A minibinder against a Parabacteroides nucleotidyltransferase family protein

The site on this nucleotidyltransferase family protein from Parabacteroides posed a mixed chemical problem. A helix displayed methionine, leucine and tryptophan among charged side chains, beside a strand and loop offering backbone hydrogen bonds. A binder had to cover greasy surface without leaving buried polar groups unpaired.

The target sequence: MYIQQAIRKDVNRFTTICREHGIKTLYAFGSSVTDQFNPETSDIDLLVEMEDMEPMERGEKLLSLWDKLEAFFHRKVDLLTQKATTNPFLLQSINVTKLLLYDNQRKKVLI

The starting binder: RTKEEIFEAFESGELGEELIDYLLTYLRRHSSRPDYSRRDARRIITIFFHVDWDEVSVKKLLKKLGFDDEEVDNIWNWLYKTVRKLASR

Folding the sequences together gives this model.
Amino acid sequence: MYIQQAIRKDVNRFTTICREHGIKTLYAFGSSVTDQFNPETSDIDLLVEMEDMEPMERGEKLLSLWDKLEAFFHRKVDLLTQKATTNPFLLQSINVTKLLLYDNQRKKVLI
Amino acid sequence: RTKEEIFEAFESGELGEELIDYLLTYLRRHSSRPDYSRRDARRIITIFFHVDWDEVSVKKLLKKLGFDDEEVDNIWNWLYKTVRKLASR
């Protein structure tokens, strides 16, 4: 899968990004985790859960994280911060396809 | 509705896409820069909800995105009004 191969090429950088931004968990979902991903045109869909922190710190880290992930993958990233409880099609896509990339309890990339 | 329920309705729902379109239209009409993208609008909306609609925090983050003081005030006032209007439907 494209996203796993991209992370494996520079695991240390990816792990540093996740640790620096107070991430509890990071998932990929949708086409990012399928063989139908097009490296030239596809966006990467990510779902992040942030640790508890002051709202201003959280906002700053979300903007920074978004920029750093787009730089890491060299493409547009769609970054969601909560489960899509009001959109059943998005929720179904997440639940069927989600792939855990990072978990701060294990303090490592899980691929 | 609680702020959390409103946030969920906007982050991944149809109201979020509608707010993105409205904000993008607003930015393009009130700036000499016509090249704002949907990504720019989505980033502004994301910080708005994640700082719990706090005026001071939103304005600080808008400055970090490159808006000047007048733009920051105008965007805050428009965004706060528009979010409340859409959430009340």
């Amino acid at each position: 899968m494209y996203i796993q191969q991209a992370i494996r090429k520079d695991v240390n950088r990816f792990t540093t990004i996740c640790r620096e931004h107070g991430i509890k968990t990071l998932y990929a979902f949708g086409s990012s985790v399928t063989d139908q991903f097009n490296p030239e045109t596809s966006d990467i869909d990510l779902l992040v859960e942030m640790e508890d922190m002051e709202p201003m710190e959280r906002g700053e880290k979300l903007l920074s994280l978004w920029d750093k992930l787009e730089a890491f993958f060299h493409r547009k990233v769609d970054l969601l911060t909560q489960k899509a409880t009001t959109n059943p099609f998005l929720l179904q896509s997440i639940n069927v396809t989600k792939l855990l990339l990072y978990d701060n309890q294990r303090k490592k990339v899980l691929i | 509705r609680t702020k959390e329920e409103i946030f969920e309705a906007f982050e991944s729902g149809e109201l979020g896409e509608e707010l993105i379109d409205y904000l993008l239209t607003y930015l393009r009409r009130h700036s000499s820069r016509p090249d704002y993208s949907r990504r720019d609008a989505r980033r502004i909306i994301t910080i708005f909800f994640h700082v719990d609609w706090d005026e001071v925090s939103v304005k600080k983050l808008l400055k970090k995105l490159g808006f000047d003081d007048e733009e920051v005030d105008n965007i805050w006032n428009w965004l706060y009004k528009t979010v409340r209007k859409l959430a009340s439907r």

All structures and binding effects here were computed rather than measured, and may be mistaken. In the starting model, the binder's third and fourth helices lay against the target helix, while its first helix reached the loop around target Thr81. Each design was made from the running best, initially this starting binder.

Carrying Glu11 to Gln, Arg39 to Lys and Arg43 to Gln, the binder was predicted to be far weaker than the running best. Glu11 had hydrogen-bonded to the backbone of target Thr81 and Gln82, while Arg39 and Arg43 had formed salt bridges with target Glu70 and Asp67, respectively. The variant could not be placed reliably. Neutralizing binder positions 11 and 43 may have hurt, but the mutations could not be judged separately.

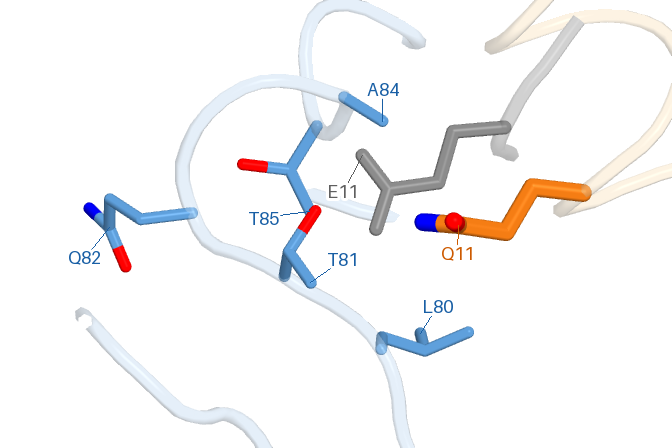
Binder Glu11 to Gln, old side chain gray and new orange, with target residues including Thr81 and Gln82 in blue. Here and below, any dashes link polar atoms that lie close in one sampled model; the discussion ignores those that don't recur across predictions.

In a word, the prediction for Ser12 to Asn, Arg39 to Gln and Lys60 to Thr was neutral. Ser12 had only grazed the target loop, whereas Asn12 rested against its Thr85 and made a backbone hydrogen bond with its Asn87. Thr60 kept the lysine's contact with target Met56. Gln39 gave up the bridge to target Glu70, but binder Arg43 picked it up, perhaps compensating. These mutations were not kept.

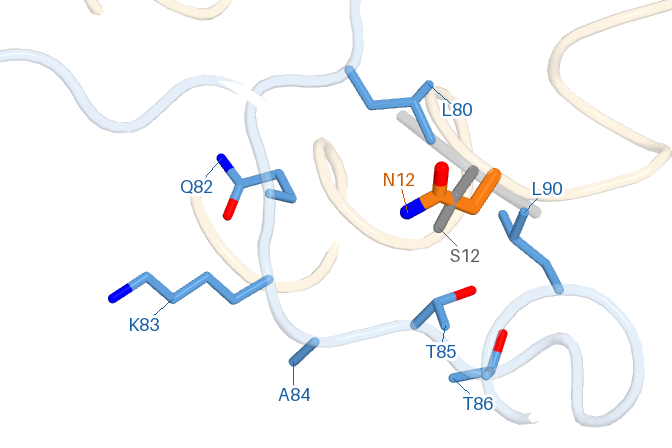
Binder Ser12 to Asn, near target Ala84, Thr85, Thr86 and Leu90.

The design with Arg39 to Asn, Val51 to Lys and Leu61 to Val was modelled as engaging the target far less strongly than the running best. Besides removing the arginine paired with target Glu70, it put a charge where Val51 had touched target Pro55 and shortened a leucine that had lain across target Met56, Gly59, Glu60 and Leu63. No dependable complex emerged to show which mattered.

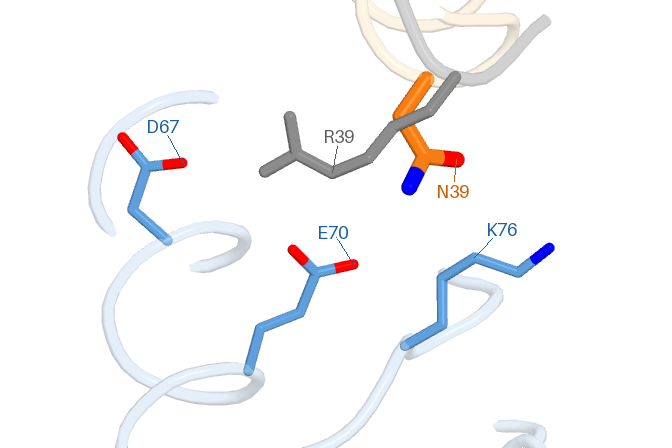
Binder Arg39 to Asn, overlaid on the earlier pose, with target Asp67, Glu70 and Lys76.

Predicted binding after Leu65 to Val was weaker. This leucine, on the binder's fourth helix, had packed against target Leu63. The new arrangement was uncertain, but valine is shorter and less comfortable in a helix, so I suspect it could not maintain that contact.

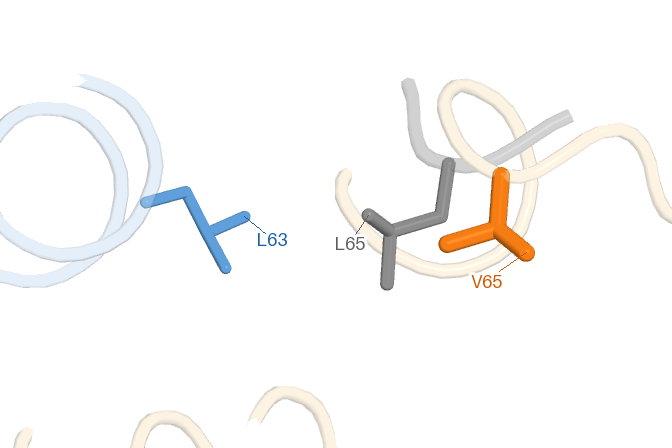
Binder Leu65 to Val, overlaid on the earlier pose, with target Leu63.

With Thr46 to Tyr, the binder was expected to be weaker than the running best. Thr46 had sat on the third helix against target Trp66. Although aromatic rings can stack well, this variant found no convincing placement, possibly because there was too little room for tyrosine.

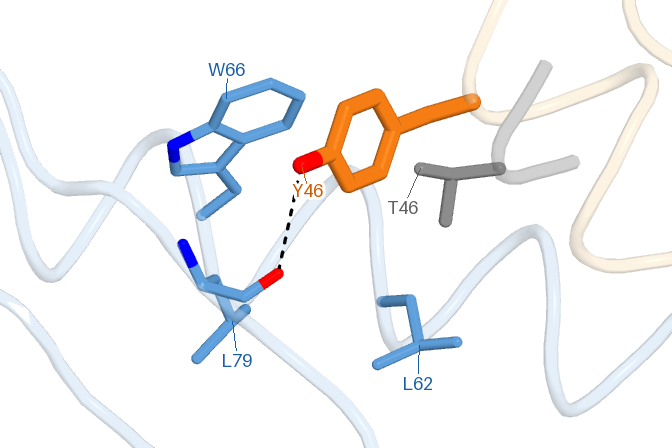
Binder Thr46 to Tyr, with target Leu62, Trp66 and Leu79.

I would sum up the computed effect of Gly13 to Thr as neutral. Both residues, in a binder loop, merely brushed target Thr86, so the added side chain apparently had little to do. The running best stayed unchanged.

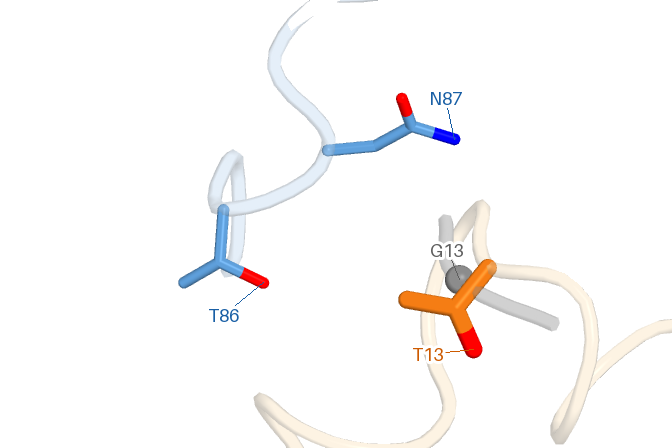
Binder Gly13 to Thr, beside target Thr86 and Asn87.

The variant combining Glu8 to Leu, Arg42 to Asn and Leu61 to Ser was predicted to hold the target far less firmly. Glu8 had been peripheral, but Arg42 had lain against target Trp66 and paired with target Asp78, and Leu61 had covered part of the target helix. Small, neutral polar residues would plausibly do neither job, though no reliable structure apportioned the loss.

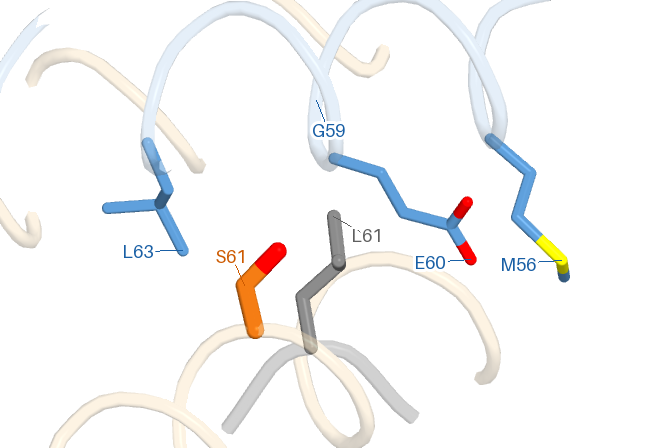
Binder Leu61 to Ser, with target Met56, Gly59, Glu60 and Leu63.

Modelled binding after Arg43 to Ser alone was far weaker. Arginine had offered both a long stem to target Trp66 and a positive tip to target Asp67. Serine has neither, which probably explains why the binder no longer settled into a clear position.

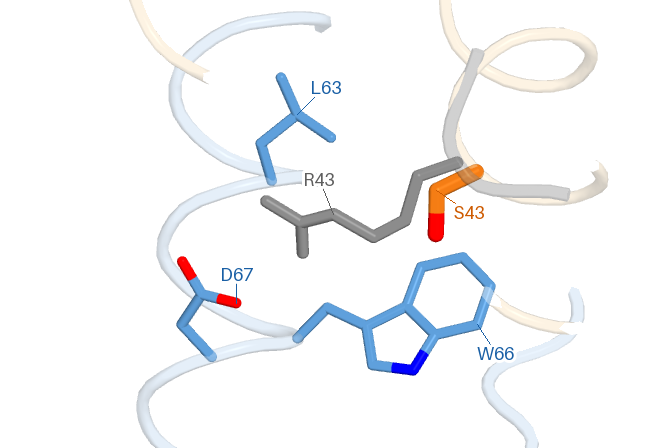
Binder Arg43 to Ser, with target Leu63, Trp66 and Asp67.

Carrying Leu61 to His, the binder came out far weaker in the prediction. The leucine had fitted over target Gly59, between target Met56 and Leu63. Histidine's contacts could not be established, but a flat, polar ring seems a poor match for that greasy patch. Together with the valine and serine designs, this suggested a need for both reach and hydrophobicity.

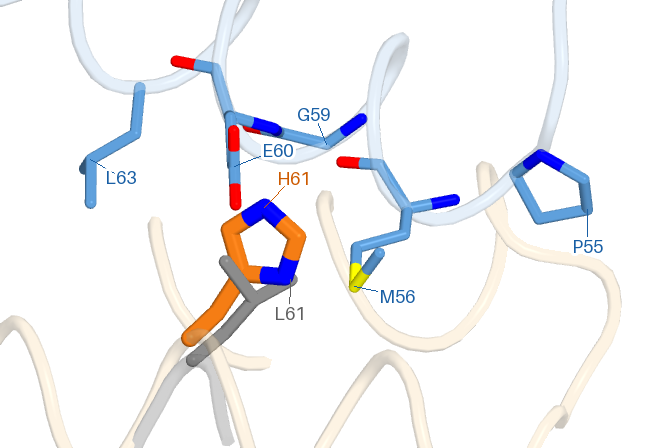
Binder Leu61 to His, with target Met56, Gly59, Glu60 and Leu63.

The one-word forecast for Glu8 to Lys, Ala9 to Met and Leu65 to Arg was worse. Glu8 had scarcely reached the target and Ala9 had made no steady contact, so my suspicion fell on the charge replacing leucine against target Leu63. Without a trustworthy complex, that remained a guess.

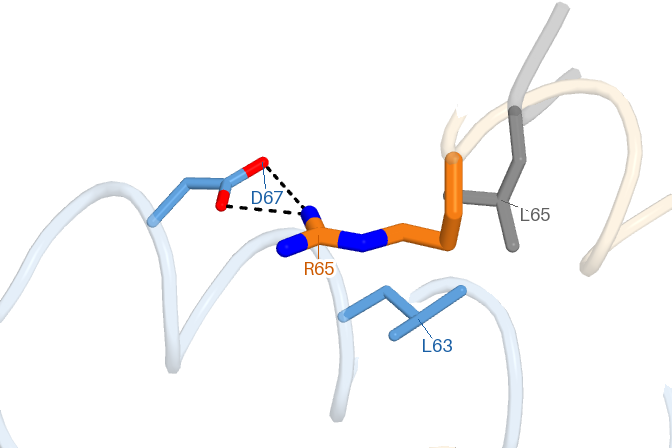
Binder Leu65 to Arg, near target Leu63 and Asp67.

The design with Phe7 to Tyr, Gly13 to Tyr and Arg43 to Trp engaged the target far less strongly in the calculation. Phe7 and Gly13 had only skimmed target Gln82 and Thr86. Tryptophan could not reproduce the bridge from Arg43 to target Asp67, a likely cost, although the new geometry was unresolved and the tyrosines may have contributed.

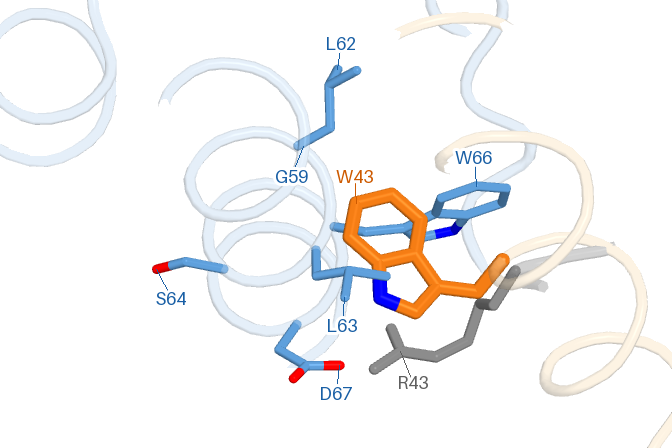
Binder Arg43 to Trp, overlaid on the earlier pose, with target Leu63, Trp66 and Asp67.

Computed binding after Ala9 to Tyr, Glu11 to Val and Ile47 to Asn was far weaker. Ala9 had had no steady partner, but valine removed the carboxylate suited to the backbone of target Thr81 and Gln82, and asparagine made polar a residue that had touched target Leu63. Either could have contributed, and the binder's placement was too doubtful to say more.

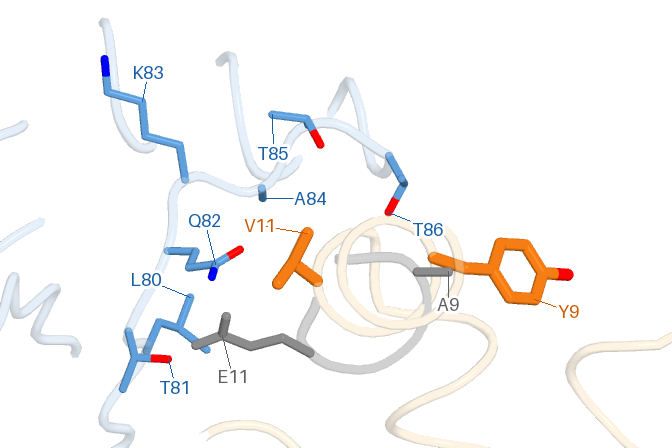
Binder Glu11 to Val and Ala9 to Tyr, overlaid on the earlier pose, with target Leu80 through Thr86.

Carrying Arg39 to Leu, the binder was predicted to be far stronger than the running best. It traded the bridge to target Glu70 for packing against target Lys76 and Asp78. Elsewhere, binder Arg42 gained packing against target Asp78, Glu8 met target Ala84, and Ser12 hydrogen-bonded to target Thr85. Charged residues have nonpolar stems, and leucine probably covered these in a way the earlier glutamine had not. This design became the running best.

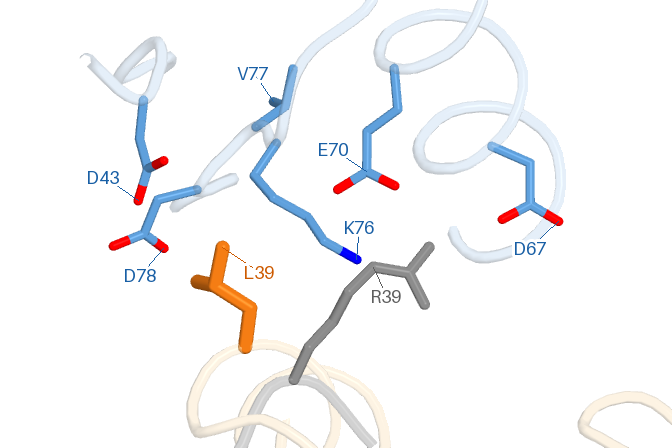
Binder Arg39 to Leu, with target Glu70, Lys76, Val77 and Asp78.

My short summary of the prediction for Lys59 to Val would be much worse. Neither residue, on the binder's fourth helix, made steady contact with the target. Binder Arg42 lost a hydrogen bond to the backbone of target Leu79, but the contacts did not really explain so large a drop. Lys59 was retained.

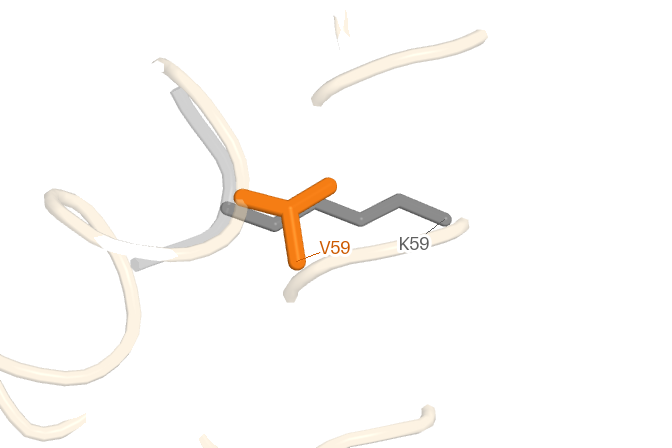
Binder Lys59 to Val, with no target residue close enough to draw.

The variant with Arg42 to Lys, Arg43 to Lys and His50 to Ala was modelled as engaging the target more strongly than the running best. Lys42 kept the bridge to target Asp78 but lost the hydrogen bond to target Leu79. Lys43 still met target Trp66, Asp67 and Glu70, though no longer Leu63. Ala50 retained a backbone hydrogen bond with target Arg58 while surrendering histidine's other contacts with target Arg58, Leu62 and Thr81.

Around them, binder Val51 and Asp52 gained packing against target Pro55, and Glu8 against target Gln82, while Ile47 and Leu61 came off target Leu63 and Lys64 lost packing against target Glu60. The smaller side chains may have let the binder reseat, but no single mutation could be credited. All three were carried forward.

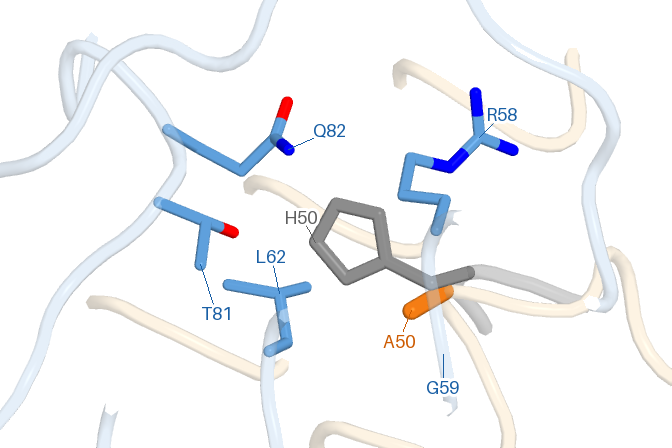
Binder His50 to Ala, with target Arg58, Leu62 and Thr81.

Expected binding after Phe49 to Asn was weaker. Neither side chain steadily touched the target, yet binder Phe7 and Glu8 lost packing against target Gln82, and Glu11 against target Leu80. Binder Ser12 gained a backbone hydrogen bond with target Thr86, and Ile47 regained target Leu63. Perhaps the phenylalanine had supported the fold that positioned the first helix. The mutation was dropped.

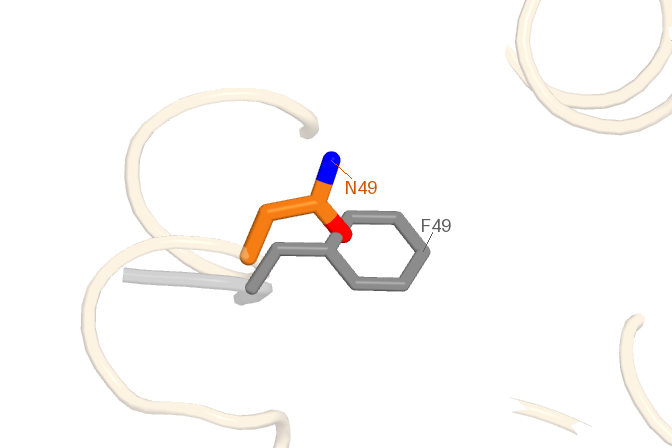
Binder Phe49 to Asn, with no target residue near enough to show.

The best design overall carried Arg39 to Leu, Arg42 to Lys, Arg43 to Lys and His50 to Ala. It was predicted to bind far better than the start, with a confidently modelled interface.

Its sequence: RTKEEIFEAFESGELGEELIDYLLTYLRRHSSRPDYSRLDAKKIITIFFAVDWDEVSVKKLLKKLGFDDEEVDNIWNWLYKTVRKLASR

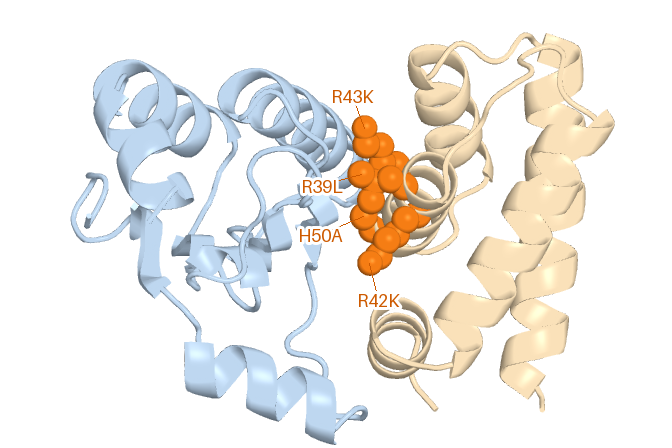
The final complex, target pale blue and binder pale orange, with side chains that differ from the start as orange spheres.

The predictions favored a third helix with leucine at 39 against target Lys76 and Asp78, and long, positive side chains at 42 and 43 for target Asp78, Asp67 and Glu70, with 43 also covering target Trp66. They preferred threonine to tyrosine at 46 and accepted alanine at 50 alongside the lysines. On the binder's fourth helix they favored leucines at 61 and 65, over target Met56 and Leu63. Binder Glu11 held the target loop's backbone, though it was never mutated alone. What they counselled against was removing the charge at binder position 43, putting shorter or polar residues at 61 or 65, and assuming that residues without steady target contacts, such as binder Phe49 and Lys59, were free to change.